Binder variants against a DUF4440 domain-containing protein

The target was a DUF4440 domain-containing protein, with this sequence: MDGQEDSVRAAIAGEIRLLDREVRSSAVLMDQLMDPEFTEIGASGRLWDRASLVAALSEDPDPSTVPITVSDMEGELLAPGIVHLTYVSDDNGRRARRSSIWRRSEQGWRLYFHQGTLSSH

The starting design was an 82-residue minibinder: SFRLHPAGDAAAARELLRRALSGRDPDLELLELQMARDGTPALAFIRDKDGREFAVIVQRRPGAPPDDPDRLVYSLYRVTDS

Predicted starting complex, target first:
């Protein structure tokens, strides 16, 4: 097992990949980065799983040419193989505070849980 | 905890990444490098000779031509662990 810093760096790298619009438009890449048990609570309170999120992104591609940006990123190793990330995203002026749990598997680090809350201002 | 703080502009980010990738700058150590699908860097963690750690994030504007000078957006962060 590498040190705490290697685990947190790997999770951050995975999160940044998932924010890349080319990655988000690829069902194959999204499936590779997401835990089979992945769930997400959307801003409306809707619960998404890996299959439903990938399907939604494929059916309604984001037309924006502006990258999704990140600020205030923090990462912490909560337990062996479990990293918690928090950050602020800005998607074309839509800001959200986000929380992610990354879990290590034999195939690498995968996103296990995500929740975003839209920032009102 | 592991935190990223803005640490410079796009030009500083681009230059730090160039130096780290050259393999010839003794003042820099490349800790991790992730490549995008187009073969350009997407993310790098870099340590300098004073032990300060940085992250350079490179994002692509969707649909930009390969030779567009503005197709890549560079960001530089200082990494701290408190």
């Amino acid at each position: 097992m590498d040190g705490q810093e290697d685990s947190v760096r790997a999770a951050i790298a995975g999160e940044i990949r998932l924010l890349d619009r080319e990655v988000r438009s690829s069902a194959v890449l999204m499936d590779q980065l997401m835990d089979p048990e992945f769930t997400e609570i959307g801003a409306s309170g809707r619960l998404w799983d890996r299959a439903s999120l990938v399907a939604a992104l494929s059916e309604d591609p984001d037309p924006s040419t502006v990258p999704i940006t990140v600020s205030d990123m923090e990462g912490e190793l909560l337990a062996p193989g479990i990293v918690h990330l928090t950050y602020v995203s800005d998607d074309n002026g839509r800001r959200a505070r986000r929380s992610s749990i990354w879990r290590r598997s034999e195939q690498g680090w995968r996103l296990y849980f995500h929740q975003g809350t839209l920032s009102s201002h | 905890s592991f935190r990223l703080h803005p640490a410079g502009d796009a030009a500083a980010a681009r230059e730090l990444l160039r130096r780290a990738l050259s393999g010839r700058d003794p003042d820099l150590e490349l800790l991790e490098l992730q490549m995008a699908r187009d073969g350009t860097p997407a993310l790098a963690f870099i340590r300098d000779k004073d032990g300060r750690e940085f992250a350079v994030i490179v994002q692509r504007r969707p649909g930009a031509p390969p030779d567009d000078p503005d197709r890549l957006v560079y960001s530089l962060y200082r990494v701290t662990d408190s």

All structures and binding effects described here were predicted by a model, and experiments might show something different.

The first variant, R61K, was predicted to be tolerated, ranking about level with the starting design, which was kept. Binder Arg61 lay in a loop and only grazed target Thr65 and Pro67. Lysine made no lasting contact, and binder Gln59 lost its packing against target Pro67, apparently at little cost.

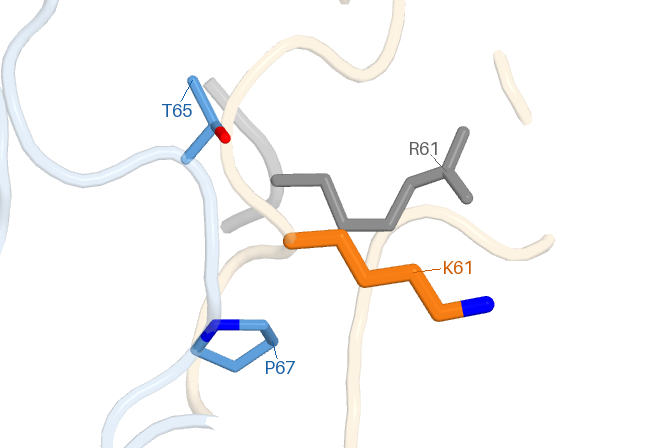
R61K beside target Thr65 and Pro67, with the old side chain in gray, the new one in orange and target residues in blue. In every panel, a dashed line is a polar contact in that particular model; the text counts only contacts that most of the models share.

F45D was predicted to be damaging and was dropped. Phe45, on the binder's third strand, had rested against Arg9 and Ile12 of a target helix, whereas the aspartate variant could not be placed reliably on the target. A short, charged side chain was probably a poor substitute for a ring that covered nonpolar surface.

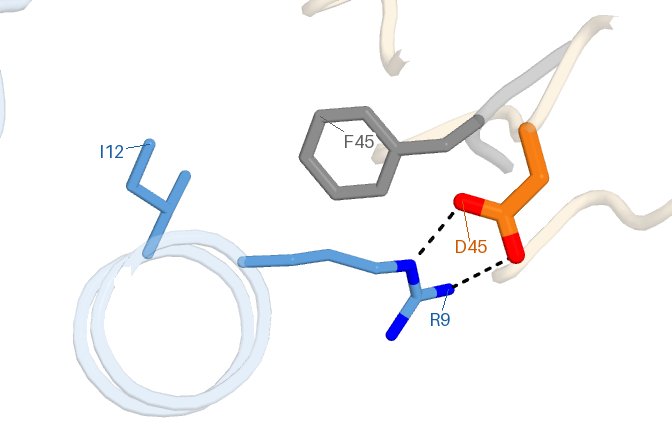
F45D with target Arg9 and Ile12.

The triple mutation E53G/I57Y/Q59N was predicted to be severely damaging. On the binder's fourth strand, Glu53 had formed a salt bridge with target Arg9, Ile57 had met target Ile16, and Gln59 had lain against target Pro67 while hydrogen bonding to the backbone of Ile68. The variant had no dependable binding arrangement, and the loss could not be assigned to any one mutation.

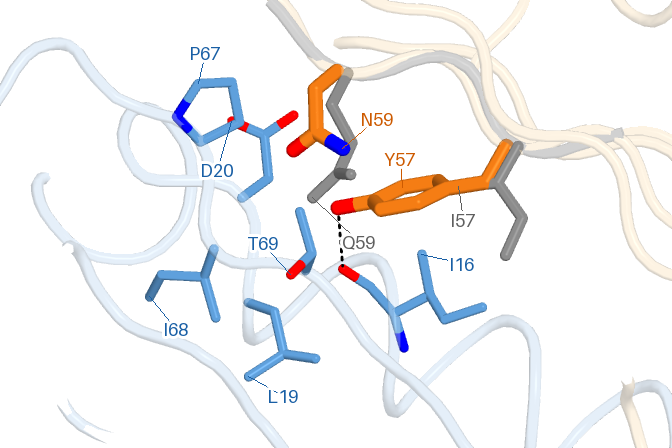
Q59N and I57Y among target residues including Ile16, Pro67 and Ile68.

Q34H was predicted to be advantageous, and this variant became the best design so far. On the binder's second strand, histidine contacted target Ala13 just as glutamine had. Nearby, binder Glu32 came to lie against target Arg9, though also near the like charge of target Asp6. A flat ring may have covered the small alanine better than a flexible amide did.

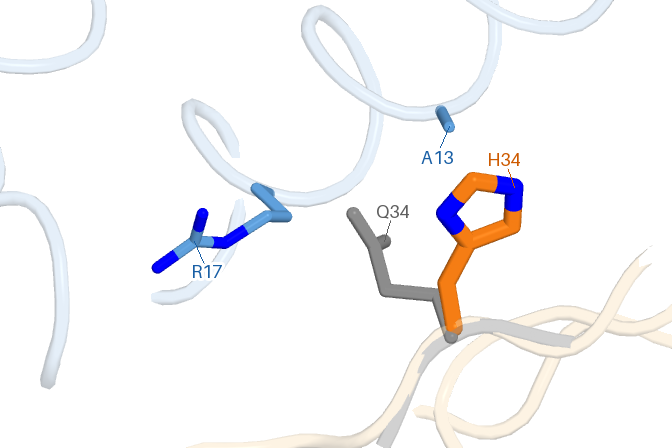
Q34H with target Ala13 and Arg17.

Made on that new background, F45Y was predicted to be damaging. The binder's tyrosine kept the contact with target Arg9 and added a hydrogen bond to its backbone, but lost target Ile12, which binder Leu4 now touched. Together with the aspartate result, this suggested that the site preferred a wholly nonpolar ring, so Phe45 stayed.

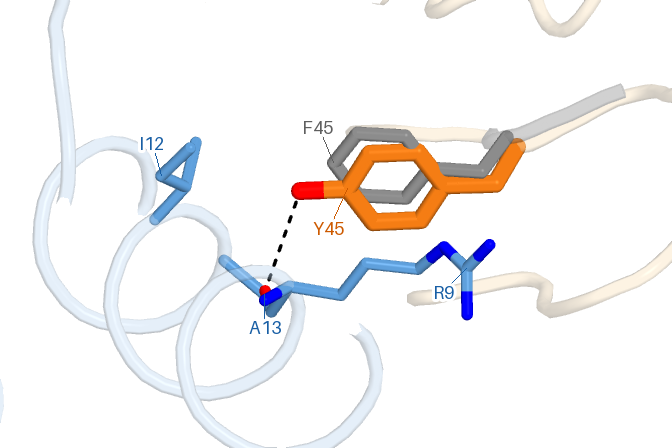
F45Y beside target Arg9, Ile12 and Ala13.

The prediction for V73E was strongly damaging. Val73, on the binder's fifth strand, had only brushed target Pro67, and glutamate made fuller contact with it. Proline offers a carboxylate neither a countercharge nor a hydrogen bond donor, so the closer approach may have cost the glutamate water without compensation.

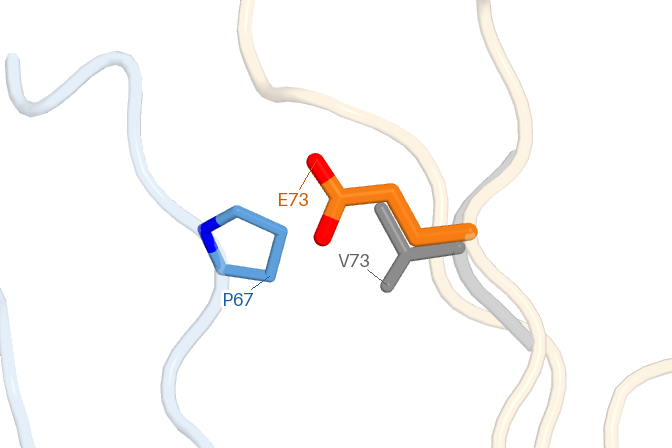
V73E next to target Pro67.

R60N was also predicted to be damaging. Arg60, on the binder's fourth strand, had made glancing contact with target Asp20 and Pro67, and asparagine retained only the light touch on Pro67. Such faint contacts explained little, although losing a positive charge near the aspartate was a plausible cause.

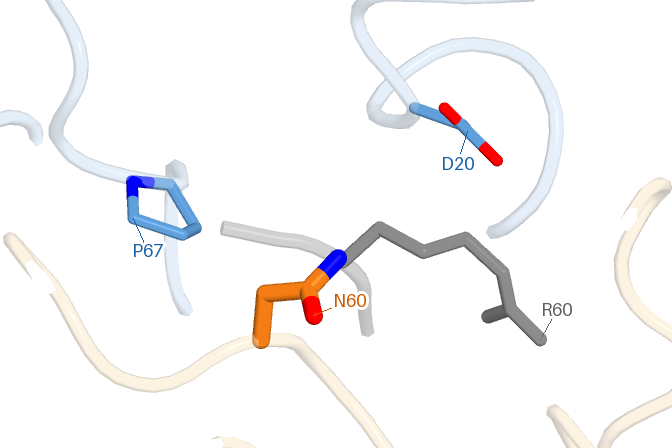
R60N with target Asp20 and Pro67.

R37P was predicted to be advantageous and joined Q34H in the best design so far. In this binder loop, arginine had contacted target Leu29, while proline reached both Leu29 and Val23. Its compact, nonpolar ring probably suited these aliphatic side chains, and it may also have steadied the loop.

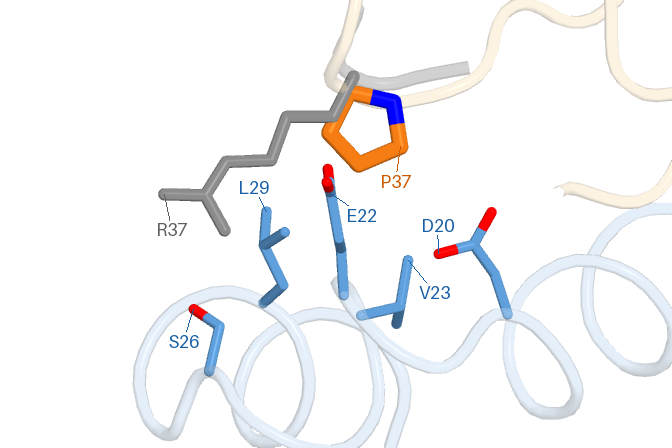
R37P among target residues including Val23, Ser26 and Leu29.

H34F was predicted to be highly advantageous and was carried forward. Where the binder's histidine had met only target Ala13, phenylalanine spread across Arg9, Ala10 and Ala13. Binder Glu32 gained a salt bridge with target Arg9 and binder Pro62 reached target Val66, although binder Phe45 lost target Ile12. The two alanines, a helical turn apart, likely offered a shallow nonpolar surface that suited the larger, more hydrophobic ring.

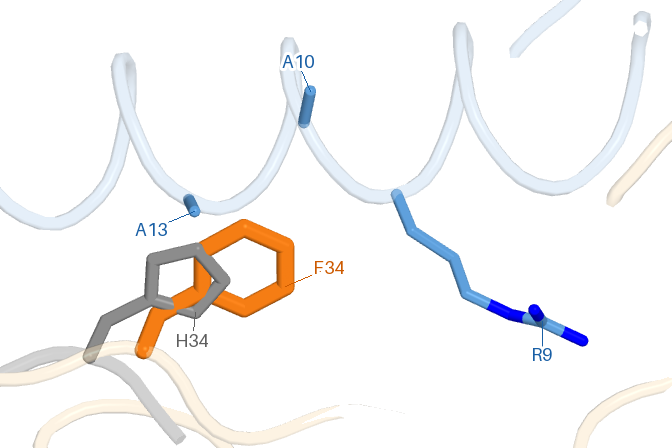
H34F with target Arg9, Ala10 and Ala13.

S1R was predicted to be neutral and was not adopted. Serine at the binder's N-terminus had made only marginal contact with target Glu74 and Gly75. Arginine lay against Glu74 and formed salt bridges with both it and target Glu76. At a chain end, competition from water and the cost of ordering a long side chain may have cancelled the attraction.

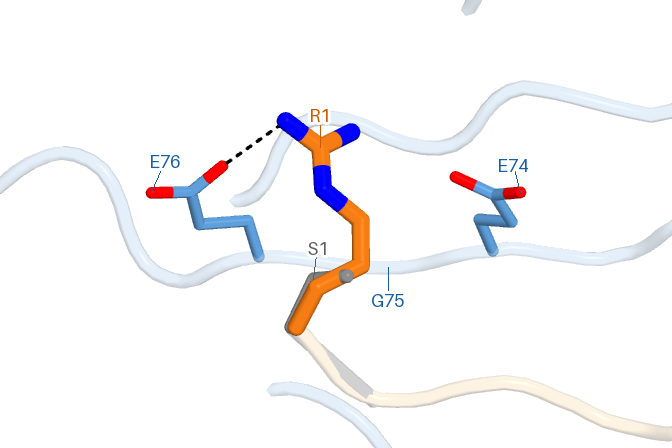
S1R beside target Glu74, Gly75 and Glu76.

R3N came out as damaging in the predictions. Arg3, on the binder's first strand, had both rested against target Glu74 and formed a salt bridge with it. Asparagine preserved the contact but not the charge pairing, which suggested that this particular salt bridge was useful. Arg3 was retained.

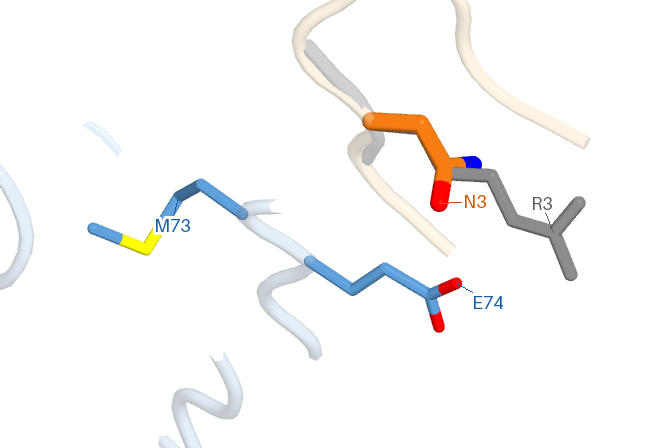
R3N with target Met73 and Glu74.

E32F was predicted to be very damaging. Binder Glu32, on the second strand, had paired with target Arg9 while sitting near target Asp6. The new phenylalanine covered target Arg9 and Ala10, and binder Phe34 lost those same residues and met target Arg17 instead. Contact with target Ile12 also passed from binder Phe2 to Phe45. The added ring seemed to compete with Phe34 for its patch of helix.

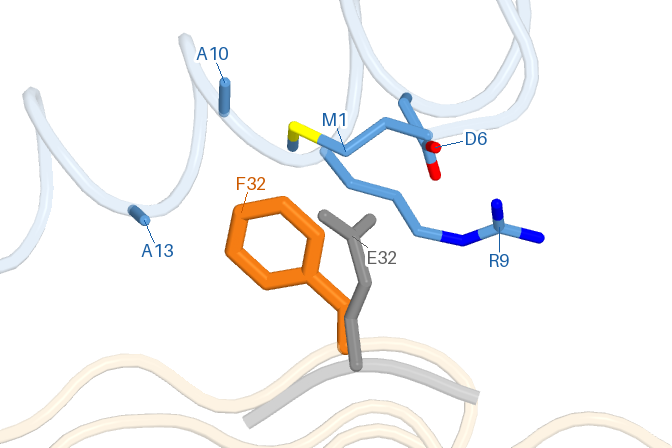
E32F among target residues including Asp6, Arg9, Ala10 and Ala13.

D81Y was predicted to be tolerated, leaving the best design so far unchanged. On the binder's fifth strand, Asp81 had sat near the like charge of target Glu5, and tyrosine leaned against that residue instead. Binder Leu31 gained contact with target Arg9, and binder Arg47 was no longer close to that arginine. These changes looked favorable, so the contacts did not explain the lack of benefit.

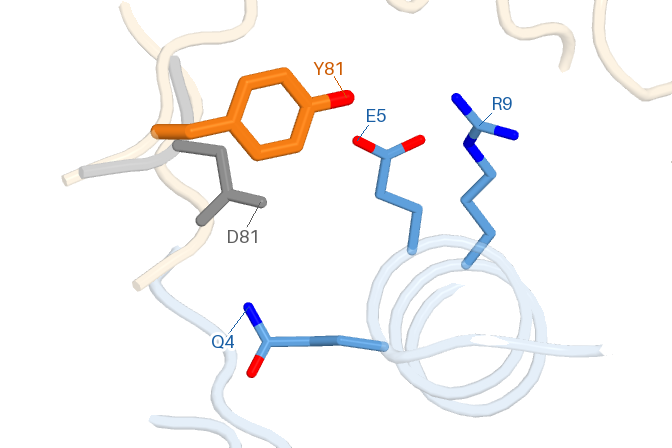
D81Y with target Gln4, Glu5 and Arg9.

For F2N, the predicted effect was severely damaging. Phe2, on the binder's first strand, had nestled among target Glu5, Val8, Arg9, Ile12 and Gly75, with a hydrogen bond between its backbone and that of Gly75. With asparagine, the model found no trustworthy placement for the binder. A small polar side chain probably could not fill this largely nonpolar space between the target's helix and strand.

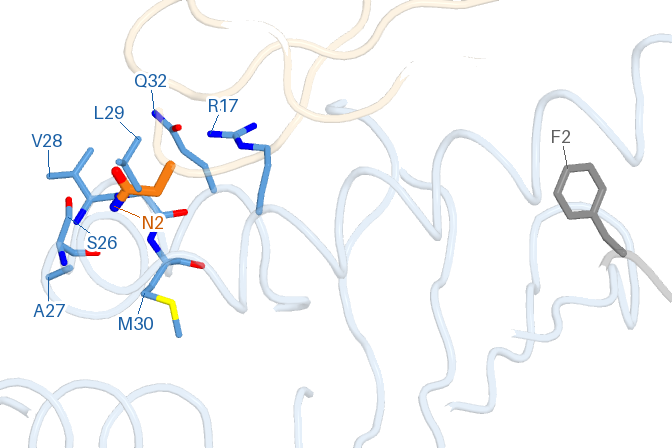
F2N, with the variant superimposed on the earlier design's pose, shown with target residues including Arg17, Ser26 and Leu29.

F2M/E32A/E53D was predicted to be advantageous, and all three mutations entered the best design so far. Binder Met2 kept the contacts with target Glu5, Val8 and Arg9 and the backbone hydrogen bond to Gly75, but no longer packed against Ile12 or Gly75. Binder Ala32 and Asp53 only skimmed target Arg9, giving up their salt bridges to it but also escaping the like charges of target Asp6 and Glu5, respectively. Binder Leu31 settled against target Arg9, and binder Ser1 against target Glu76. Less repulsion may have helped, but no variant separated the three contributions.

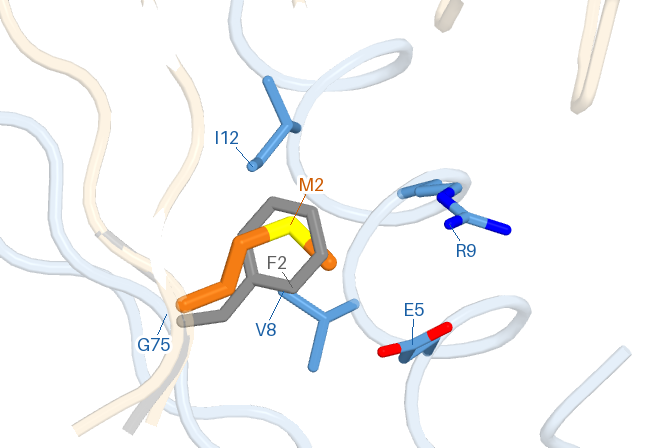
F2M with target Glu5, Val8, Arg9, Ile12 and Gly75.

The combination M2H/R3Y/Q59Y was predicted to be strongly damaging. Binder His2 held the backbone bond to target Gly75 and still met Glu5 and Val8, but lost Arg9. Binder Tyr3 lay against target Asp72 and Glu74 without the former salt bridge. Binder Tyr59 touched target Pro67, Ile68 and Thr69 but lacked glutamine's hydrogen bond to the Ile68 backbone. The added aromatic contacts apparently did not make up for these losses, though each mutation's share remained unknown.

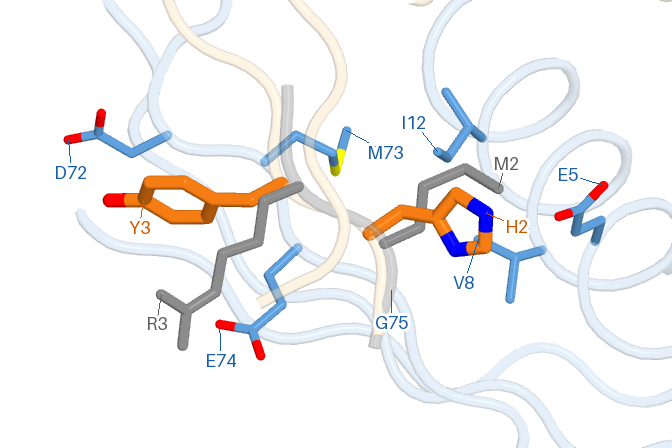
M2H and R3Y among target residues including Glu5, Val8, Asp72 and Glu74.

M2F/L33R/F34L was likewise predicted to be highly damaging. The restored binder Phe2 met target Glu5 and Val8 and kept the backbone bond to Gly75, but missed Arg9. Binder position 33 had no persistent target contact as either residue, and binder Leu34 touched target Ala13 and Arg17 while giving up Arg9 and Ala10. Elsewhere, binder Phe45 regained target Ile12, binder Arg47 paired with target Glu5, and binder Ser1 lost target Glu76. Removing the ring at position 34 was a plausible cause, but Arg33 could also have disturbed the binder's own fold.

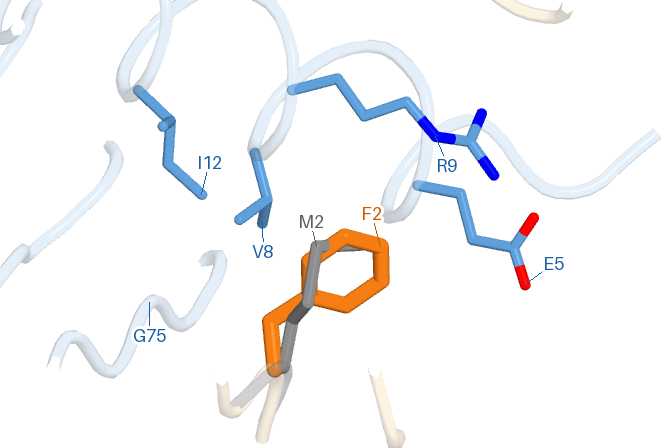
M2F beside target Glu5, Val8, Arg9, Ile12 and Gly75.

L4E was predicted to be severely damaging. Binder Leu4 had lain against target Met73 and shared a backbone hydrogen bond with it, helping to join the binder's first strand to a target strand. The glutamate variant gave no reliable model of the complex. A charge beside the nonpolar methionine may have undermined that strand pairing.

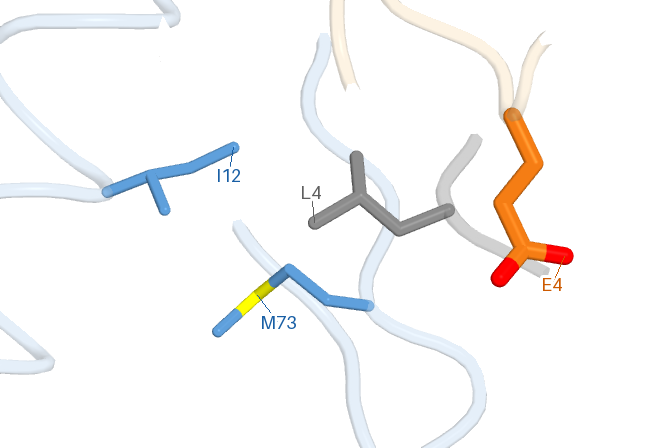
L4E with target Ile12 and Met73.

F34Y was predicted to be tolerated but brought no gain, so Phe34 stayed. The binder's tyrosine covered the same target residues, Arg9, Ala10 and Ala13, and added a hydrogen bond to the backbone of Ala10. The ring common to both side chains therefore seemed to matter more than the hydroxyl.

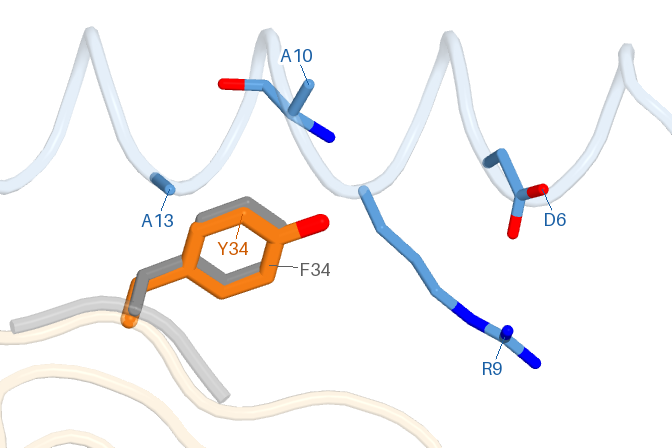
F34Y with target Asp6, Arg9, Ala10 and Ala13.

The best design overall carried F2M/E32A/Q34F/R37P/E53D relative to the start. It ranked far above the starting design in the predictions, and its interface was modelled with confidence. Its sequence was: SMRLHPAGDAAAARELLRRALSGRDPDLELLALFMAPDGTPALAFIRDKDGRDFAVIVQRRPGAPPDDPDRLVYSLYRVTDS

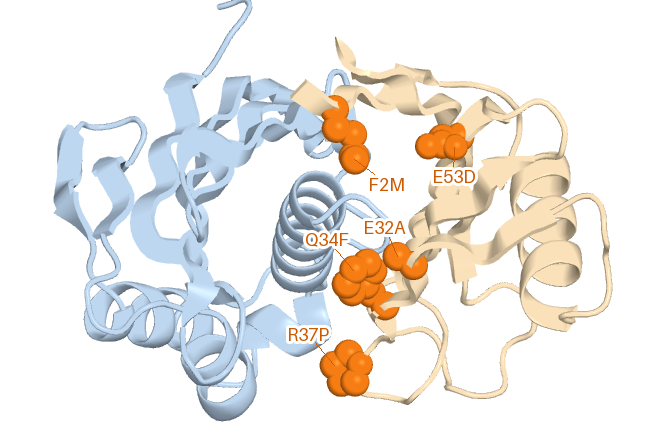
The whole final complex, with the target in pale blue, the binder in pale orange and the side chains that differ from the start as orange spheres.

Taken together, the predictions favored a binder whose first strand paired with the target backbone at Met73 and Gly75. That binder strand did best with a sizeable nonpolar residue at position 2, methionine or phenylalanine, an arginine at position 3 facing target Glu74, and leucine at position 4. Against the target helix bearing Arg9, Ala10 and Ala13, the predictions favored phenylalanine or tyrosine at binder position 34 and phenylalanine at position 45. Proline at binder position 37 suited target Val23 and Leu29. The best design also kept binder Arg60 paired with target Asp20 and binder Val73 against target Pro67. Support for binder Ile57 and Gln59, and for the shorter Ala32 and Asp53, came only from combined mutations.

The predictions argued against small polar or acidic side chains at binder positions 2, 4 and 45, glutamate at 73, a hydroxyl on the ring at 45, loss of the arginines at 3 and 60, and a bulky ring at 32 that could crowd Phe34. An extra salt bridge or hydrogen bond was not enough by itself to improve predicted binding. The modelled target responded best to well-fitted nonpolar side chains on its helical surfaces, with the strand pairing left intact.